The starting design is an 86-residue minibinder that lays two helices against a pentapeptide repeat-containing protein from Levilactobacillus and pairs a short C-terminal strand with the target's edge. All structures and outcomes here are a prediction model's reading of the interface, and none has been measured.

Target sequence: MFINDNFYRAELTDVIFKNCTLVNCQLEAASLYRVQLQNCKLVGTTFDHAVFRDVVITDCDLLLDNLNEVKFTSVKIIASRLVEVNCLDSVMIKTQLTRCDLNQADFSGTGLKALDLSTCDFDELRLTANDLRGCHLNTEQAAYFAQQLLGVQLA

Starting design: MKKPEIEALEGEIRQIISKIMSAINKAKHLKKSTSDENIKSELQKAIDELEEAKKTAFAIYLELDAKDSKTGDPLSKKDDIILLKN

The two are predicted to dock like this:
């Protein structure tokens, strides 16, 4: 278990973290290459300016995490809690979010082209209209964003 | 059953943490946008103090989160780190 630890510019390669806890840790500018996070608690942890490549995150709690200015390449986030996550000005390439809770997350400045959010849940999700270009949504999500971003009234 | 007052306190501490994080992010943005080295130094000092407050707030959050569980234990999970070295 890691609490209030600083791993600035850590290089994590070929590692599986299973049932690990990181609370209020700093991984700013870290490099994660071929990393798996399984059933981990990563509450209040910052990854600002990090690079993720070939990373799989499954059944994790990322409550209150900062993922600002992160480059995600070939990343899968599955069945995870991304409640109140900041993911500002990030880049997502070949990245998937599946069955995640995104409530009150902020993806402003992070283009979601080719991402499929249809299996994710949120009551509120912050982003700009430009960020949605090319994103796959279900009907309820499309209605939400039409209302929030375009001022459309729903019938 | 979780005690309603514990749940309410946990929610309030969570909001305090969120506000501290917002203040840290704002201070970092201001530090990045100024060319005055004295102002940068003072902003870094403020960031450091906010990070310490965040540590304290998270300690409270963890205490409340443990009490919100049926076990009553502060920490109920064991860490497993598996290296996949070639």
């Amino acid at each position: 278990m890691f609490i209030n630890d600083n791993f600035y510019r850590a290089e994590l390669t070929d590692v599986i973290f299973k049932n690990c806890t990181l609370v209020n840790c700093q991984l700013e500018a870290a490099s994660l290459y071929r990393v798996q996070l399984q059933n981990c608690k990563l509450v209040g942890t910052t990854f600002d300016h990090a690079v993720f490549r070939d990373v799989v995150i499954t059944d994790c709690d990322l409550l209150l995490d900062n993922l600002n200015e992160v480059k995600f390449t070939s990343v899968k986030i599955i069945a995870s809690r991304l409640v109140e996550v900041n993911c500002l000005d990030s880049v997502m390439i070949k990245t998937q979010l599946t069955r995640c809770d995104l409530n009150q997350a902020d993806f402003s400045g992070t283009g979601l082209k080719a991402l499929d959010l249809s299996t994710c849940d949120f009551d509120e999700l912050r982003l700009t209209a430009n960020d949605l270009r090319g994103c796959h949504l279900n009907t309820e999500q499309a209605a939400y964003f039409a209302q929030q971003l375009l001022g459309v009234q729903l019938a | 059953m979780k005690k309603p007052e514990i749940e309410a306190l946990e929610g309030e501490i969570r909001q305090i943490i969120s506000k501290i994080m917002s203040a840290i992010n704002k201070a970092k943005h201001l530090k990045k946008s100024t060319s005055d080295e004295n102002i940068k130094s003072e902003l870094q000092k403020a960031i450091d103090e906010l990070e310490e407050a965040k540590k304290t707030a998270f300690a409270i959050y963890l205490e409340l989160d443990a009490k919100d569980s049926k076990t009553g234990d502060p920490l109920s999970k064991k860490d497993d780190i598996i290296l996949l070295k070639n």

In the binder's first helix, I17 and M21 rest against target L64, R14 forms a salt bridge with target E84, and N25 hydrogen-bonds to target N66. In the second helix, F58 covers target V23, N24, V43 and G44, L62 meets target I3 and V23, and D65 pairs with target K41. Near the C-terminus, D80, I82 and L84 make backbone hydrogen bonds with target K18, I16 and D14, respectively. Throughout, residues belong to the binder unless marked as the target's, and each design is compared with the working design, the best so far.

The substitution L83Y is predicted to be neutral. Leucine in this strand position lies against target V15, whereas tyrosine only grazes V15 and D14 on the target. The larger ring appears to be accommodated without adding anything useful, and the starting sequence remains the working design.

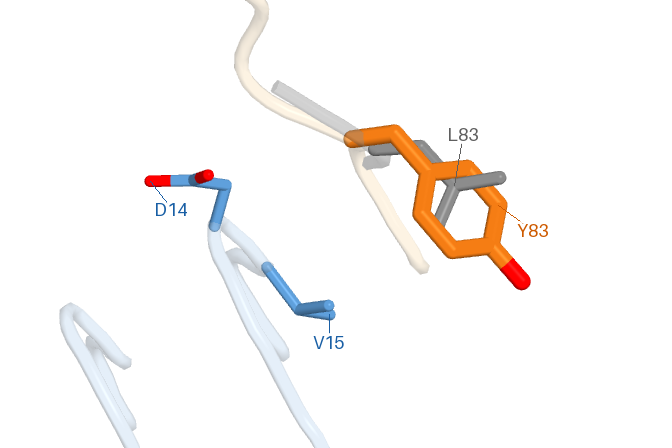
L83Y beside target D14 and V15, with the old side chain in gray, the new one in orange and target residues in blue. These views use one predicted model apiece and draw its polar contacts as dashes; the description keeps to bonds found in a majority of the models.

With R14T, F58M and Y61W together, the modelled interface improves. Threonine gives up the salt bridge to target E84, but escapes the nearby positive charge of target R81 and settles against target L64. Methionine keeps the phenylalanine's contacts except with target V23, while tryptophan rests on target V43 and L63, which tyrosine scarcely reached. New hydrogen bonds also join S18 to target E84 and K54 to the backbone of target G44. No single substitution can be credited, and all three enter the working design.

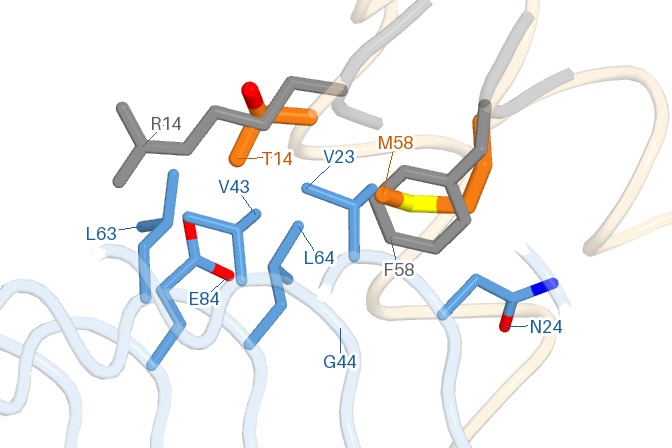
F58M and R14T with target V23, N24, V43, G44, L63, L64 and E84.

D80W is predicted to impair binding. Aspartate lies against target K18 and shares a backbone hydrogen bond with it, whereas tryptophan finds no stable partner. The binder shifts, and the neighbouring D79 and I81 lose contacts too. A bulky ring probably fits poorly where the strand pairing begins, and it is not kept.

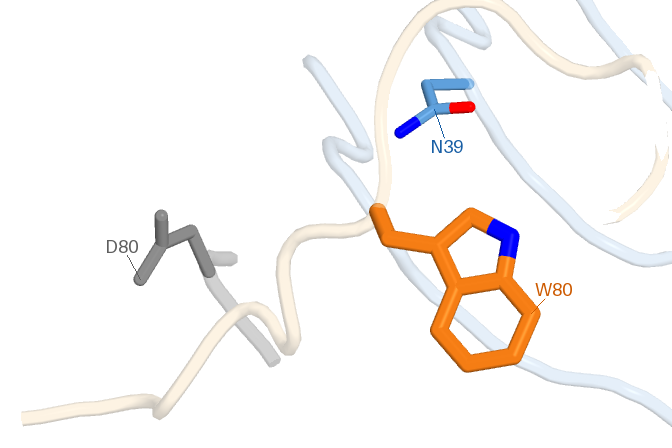
D80W near target N39, with the old binder laid onto the new pose.

The design carrying Q15E, N25S and W61H ranks worse and is set aside. Hydrogen bonds from Q15 to target E84 and from N25 to target N66 disappear, as does a salt bridge between K32 and target E69. Histidine only brushes the nonpolar surface that tryptophan covered. Glutamate facing glutamate, a shorter polar side chain and a smaller ring could each contribute.

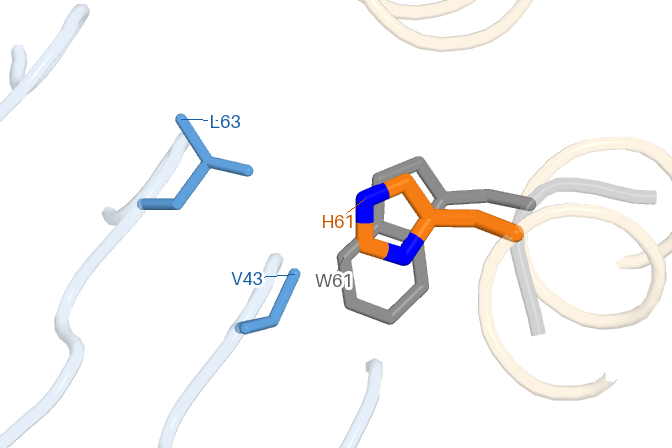
W61H with target V43 and L63.

Combining M58T, P74E and D79F ranks far worse, and the model cannot place the binder with confidence. Beforehand, M58 covered target N24, V43 and G44, D79 engaged target M1 and C20, and P74 had no lasting contact. Disruption of the first two sites is plausible, but there is no reliable structure to show it. The working design stands.

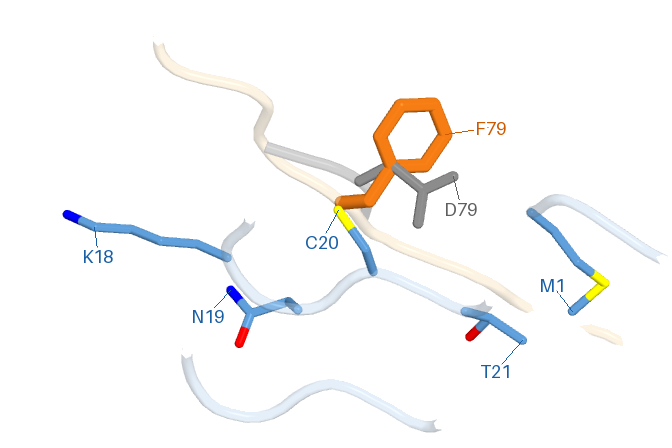
D79F with target M1, K18, N19, C20 and T21.

D80E leaves the ranking essentially unchanged and is not adopted. Like aspartate, glutamate rests against target K18 and preserves the backbone hydrogen bond. The position evidently has room for a slightly longer acidic side chain, a reasonable neighbour for lysine.

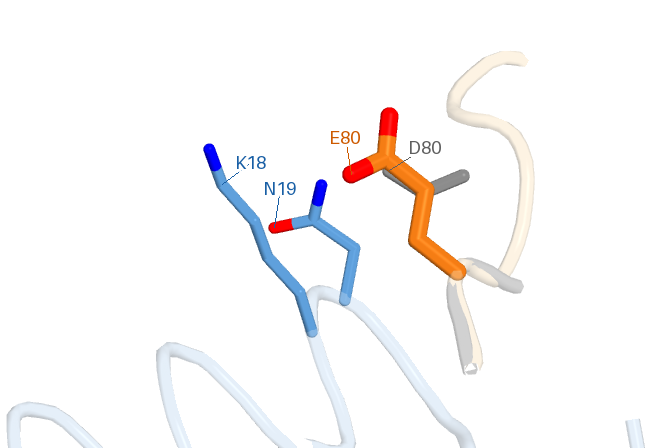
D80E with target K18 and N19.

On its own, K54T is predicted to be deleterious. Lysine donates hydrogen bonds to target N24 and to the backbone of target G44. Threonine makes neither, and M58 exchanges its contact with target G44 for one with target V23. The site seems to require the reach of a long donor, so lysine stays.

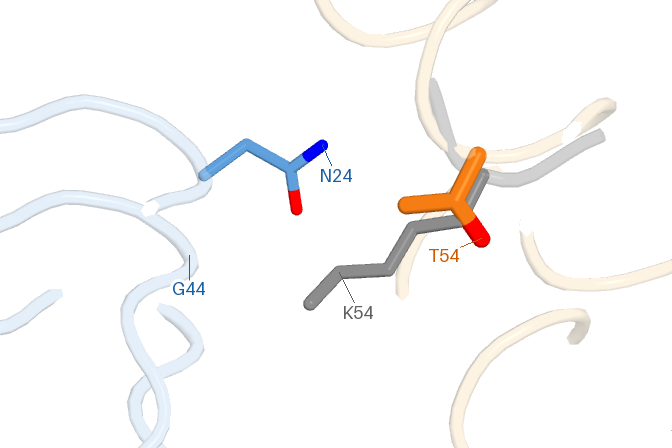
K54T with target N24 and G44.

M21I is predicted to improve binding and joins the working design. Both side chains lie against target L64, so the local contacts do not explain the gain. The stiffer, branched isoleucine may seat the helix more precisely. Farther away, hydrogen bonds form from D79 to the backbone of target T21 and from N86 to target D14.

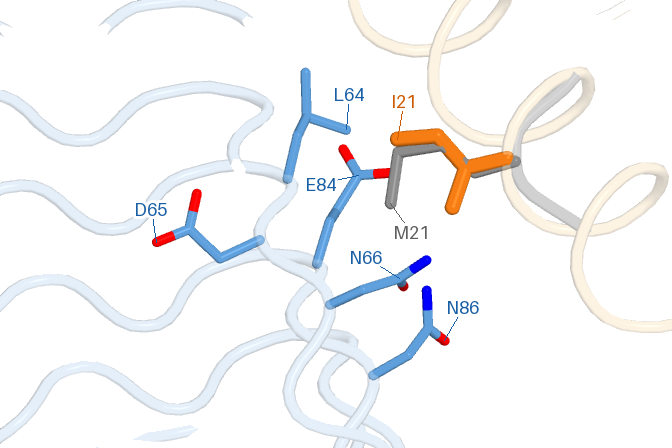
M21I with target L64, D65, N66, E84 and N86.

When I21K, M58V and L62S are introduced together, the modelled interface deteriorates sharply, and no dependable binding arrangement emerges. The original residues cover target L64 from the first helix and target I3, V23 and V43 from the second. Making these nonpolar side chains charged, shorter or polar probably undermines both helices at once. None of the three is retained.

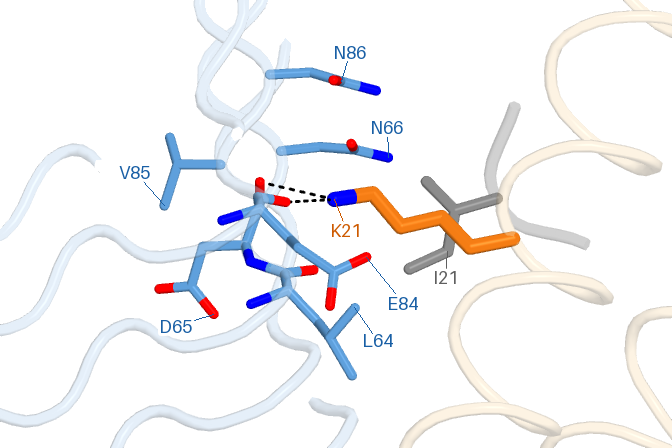
I21K with target L64, D65, N66, E84, V85 and N86.

The combination of T14R, I21N and W61F is predicted to be neutral. Arginine restores the salt bridge to target E84, along with the unfavourable proximity to target R81. Asparagine replaces nonpolar contact with hydrogen bonds to target N66 and the backbone of target L64, and phenylalanine keeps target L63 but loses target V43. Elsewhere, K28 gains a salt bridge to target D48, while K54 loses its bond to target N24. Gains and losses may cancel, and the working design is unchanged.

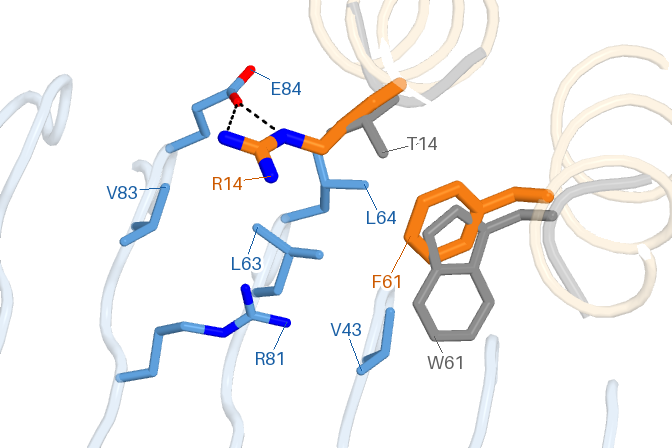
T14R and W61F with target V43, L63, L64, R81, V83 and E84.

E51G, I81M and L84I together also rank about level with the working design and are not carried forward. Glycine removes only a marginal contact with target Q26, but the strand rearranges. Backbone bonds to target K18 and I16 now come from M81 and L83, and I82 meets target F2 and F17, while D79 loses its contacts and I84 hardly reaches target D14. The strand appears to slip by one residue into a comparable pairing.

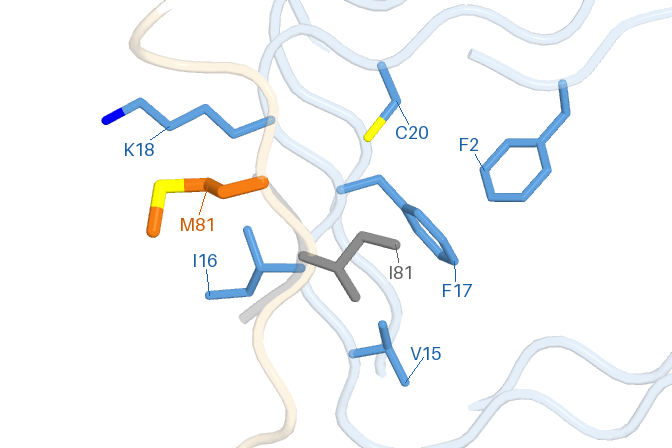
I81M with target F2, V15, I16, F17, K18 and C20.

I21E, D79Y and D80N are jointly predicted to impair binding severely and are discarded. Glutamate leaves target L64 and hydrogen-bonds to target N66, which loses its bond with N25. Tyrosine touches target M1 but lacks the aspartate's hydrogen bonds to the backbone of target M1 and T21. N80 retains only the backbone link to target K18. The cost cannot be divided between helix and tail.

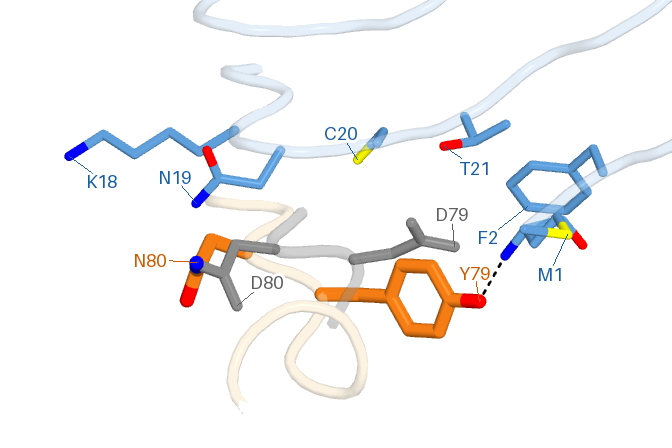
D79Y and D80N with target M1, F2, K18, N19, C20 and T21.

With I21D alone, the design ranks worse, so isoleucine remains. Aspartate gains a hydrogen bond to target N66 but leaves target L64 uncovered, and the bonds from K54 to target N24 and from N86 to target D14 are lost. One polar contact apparently cannot compensate for placing a charge beside a leucine.

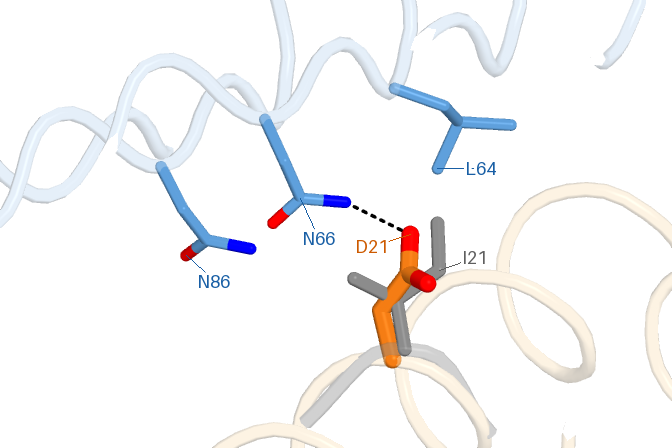
I21D with target L64, N66 and N86.

The set K2S, K55N and L83Y is predicted to be beneficial and becomes the working design. Position 2 makes no persistent contact before or after. At position 55, asparagine trades the lysine's contact with target N4 for a hydrogen bond to target N24, and Y83 lies against target V15 as leucine did. Since L83Y was neutral alone in an earlier background, the new hydrogen bond is a plausible source of the gain, although K55N is never isolated.

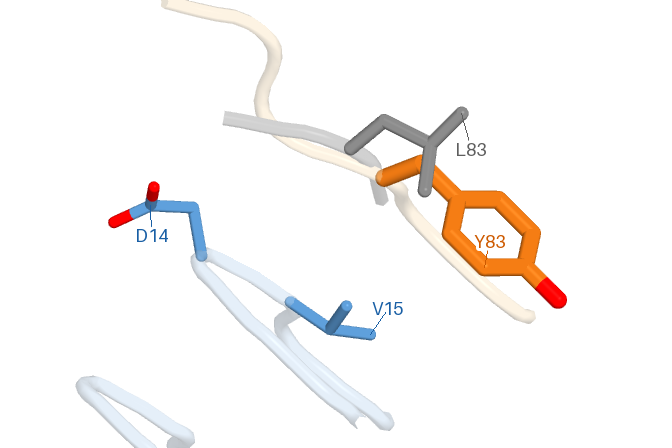
L83Y with target D14 and V15.

Under I21A, the modelled interface deteriorates greatly. Alanine is too short to reach target L64 and, unlike asparagine or aspartate, offers no side-chain hydrogen bond in exchange. Favouring a helix and being nonpolar seem insufficient here without the bulk to meet the target, and isoleucine is kept.

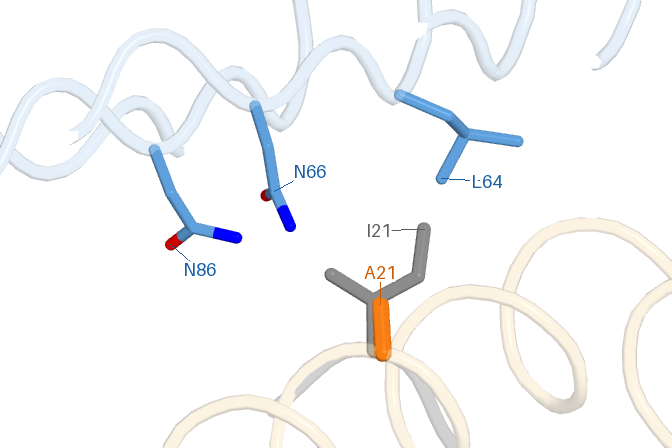
I21A with target L64, N66 and N86.

D65V, D79Y and L84F together are predicted to impair binding and are dropped. Valine cannot form the salt bridge to target K41, tyrosine loses the hydrogen bond to the backbone of target M1, and phenylalanine moves from target D14 and I16 to target V15. The backbone bonds made by positions 80, 82 and 84 all disappear, suggesting that the strand pairing has loosened.

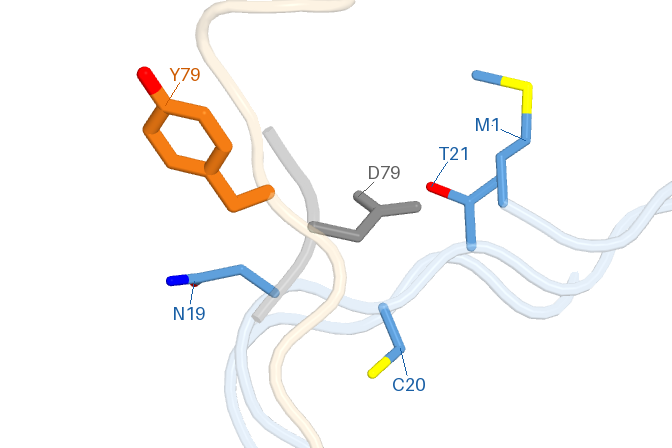
D79Y with target M1, N19, C20 and T21.

The design with M58V, D65K and D80E ranks far worse and is not pursued. Valine keeps target N24 but no longer reaches target V43 or G44, and lysine replaces the salt bridge to target K41 with a like charge. E80 preserves its backbone bond to target K18 and was neutral alone, which points to the two helix substitutions as the likelier causes.

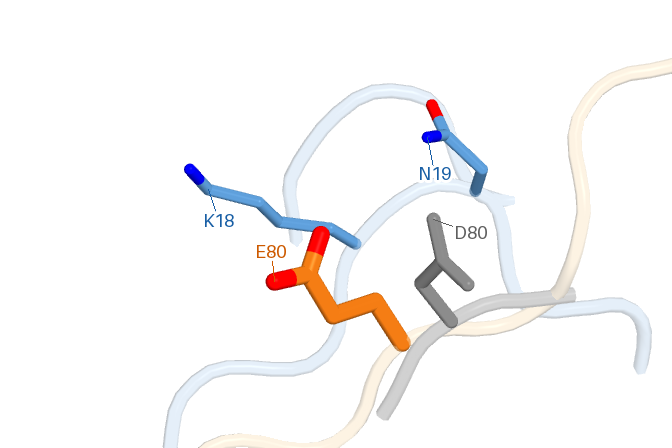
D80E with target K18 and N19.

I17L, D79I and D80T are collectively predicted to be deleterious. Leucine still meets target L64, and threonine maintains the backbone bond to target K18. The visible loss is at position 79, where isoleucine cannot hydrogen-bond through its side chain and only skims target M1 and C20. This implicates D79I without isolating it, and the working design is retained.

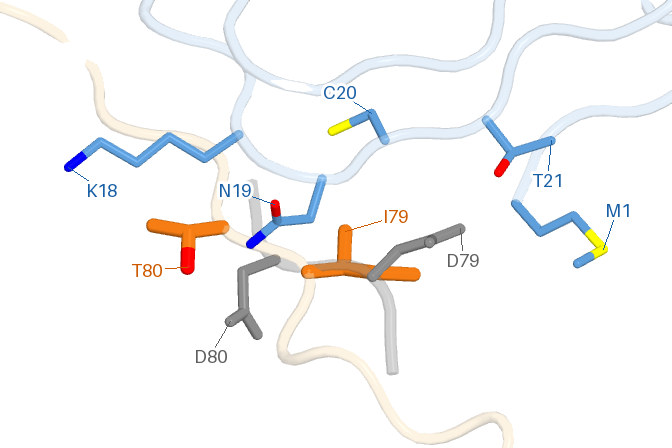
D79I and D80T with target M1, K18, N19, C20 and T21.

The best design overall carries K2S, R14T, M21I, K55N, F58M, Y61W and L83Y. It ranks far better than the start, and its interface is predicted with confidence.

Final design: MSKPEIEALEGEITQIISKIISAINKAKHLKKSTSDENIKSELQKAIDELEEAKNTAMAIWLELDAKDSKTGDPLSKKDDIIYLKN

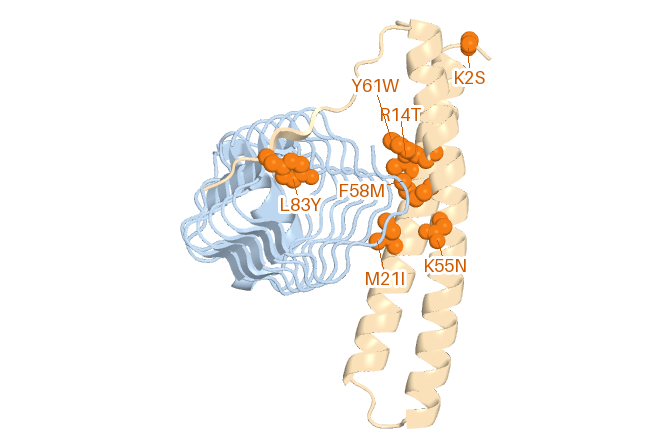
The whole final complex, with the target in pale blue, the binder in pale orange and side chains that differ from the start as orange spheres.

For this target, the predictions favour nonpolar cover from both helices, bordered by hydrogen bonds. Target L64 is met by I17 and, above all, by a substantial side chain at position 21, where isoleucine does best. Alanine and aspartate there are to be avoided, while asparagine is tolerated in one combination. On the second helix, the best design places methionine, tryptophan and leucine at positions 58, 61 and 62, over target I3, V23, V43 and L63. Threonine or valine at 58 appears only in much poorer designs.

Among the polar contacts, the clearest predicted preference is for a long donor at position 54, reaching target N24 and G44. Combined substitutions give more tentative support to Q15, N25 and N55 as hydrogen-bond partners and to an acid at 65 opposite target K41. In the tail, the predictions favour intact backbone pairing with target D14, I16 and K18, and aspartate or glutamate over tryptophan at 80. Aspartate at 79 appears worth preserving, since every design with a bulky hydrophobic residue there ranks worse, though always alongside other substitutions.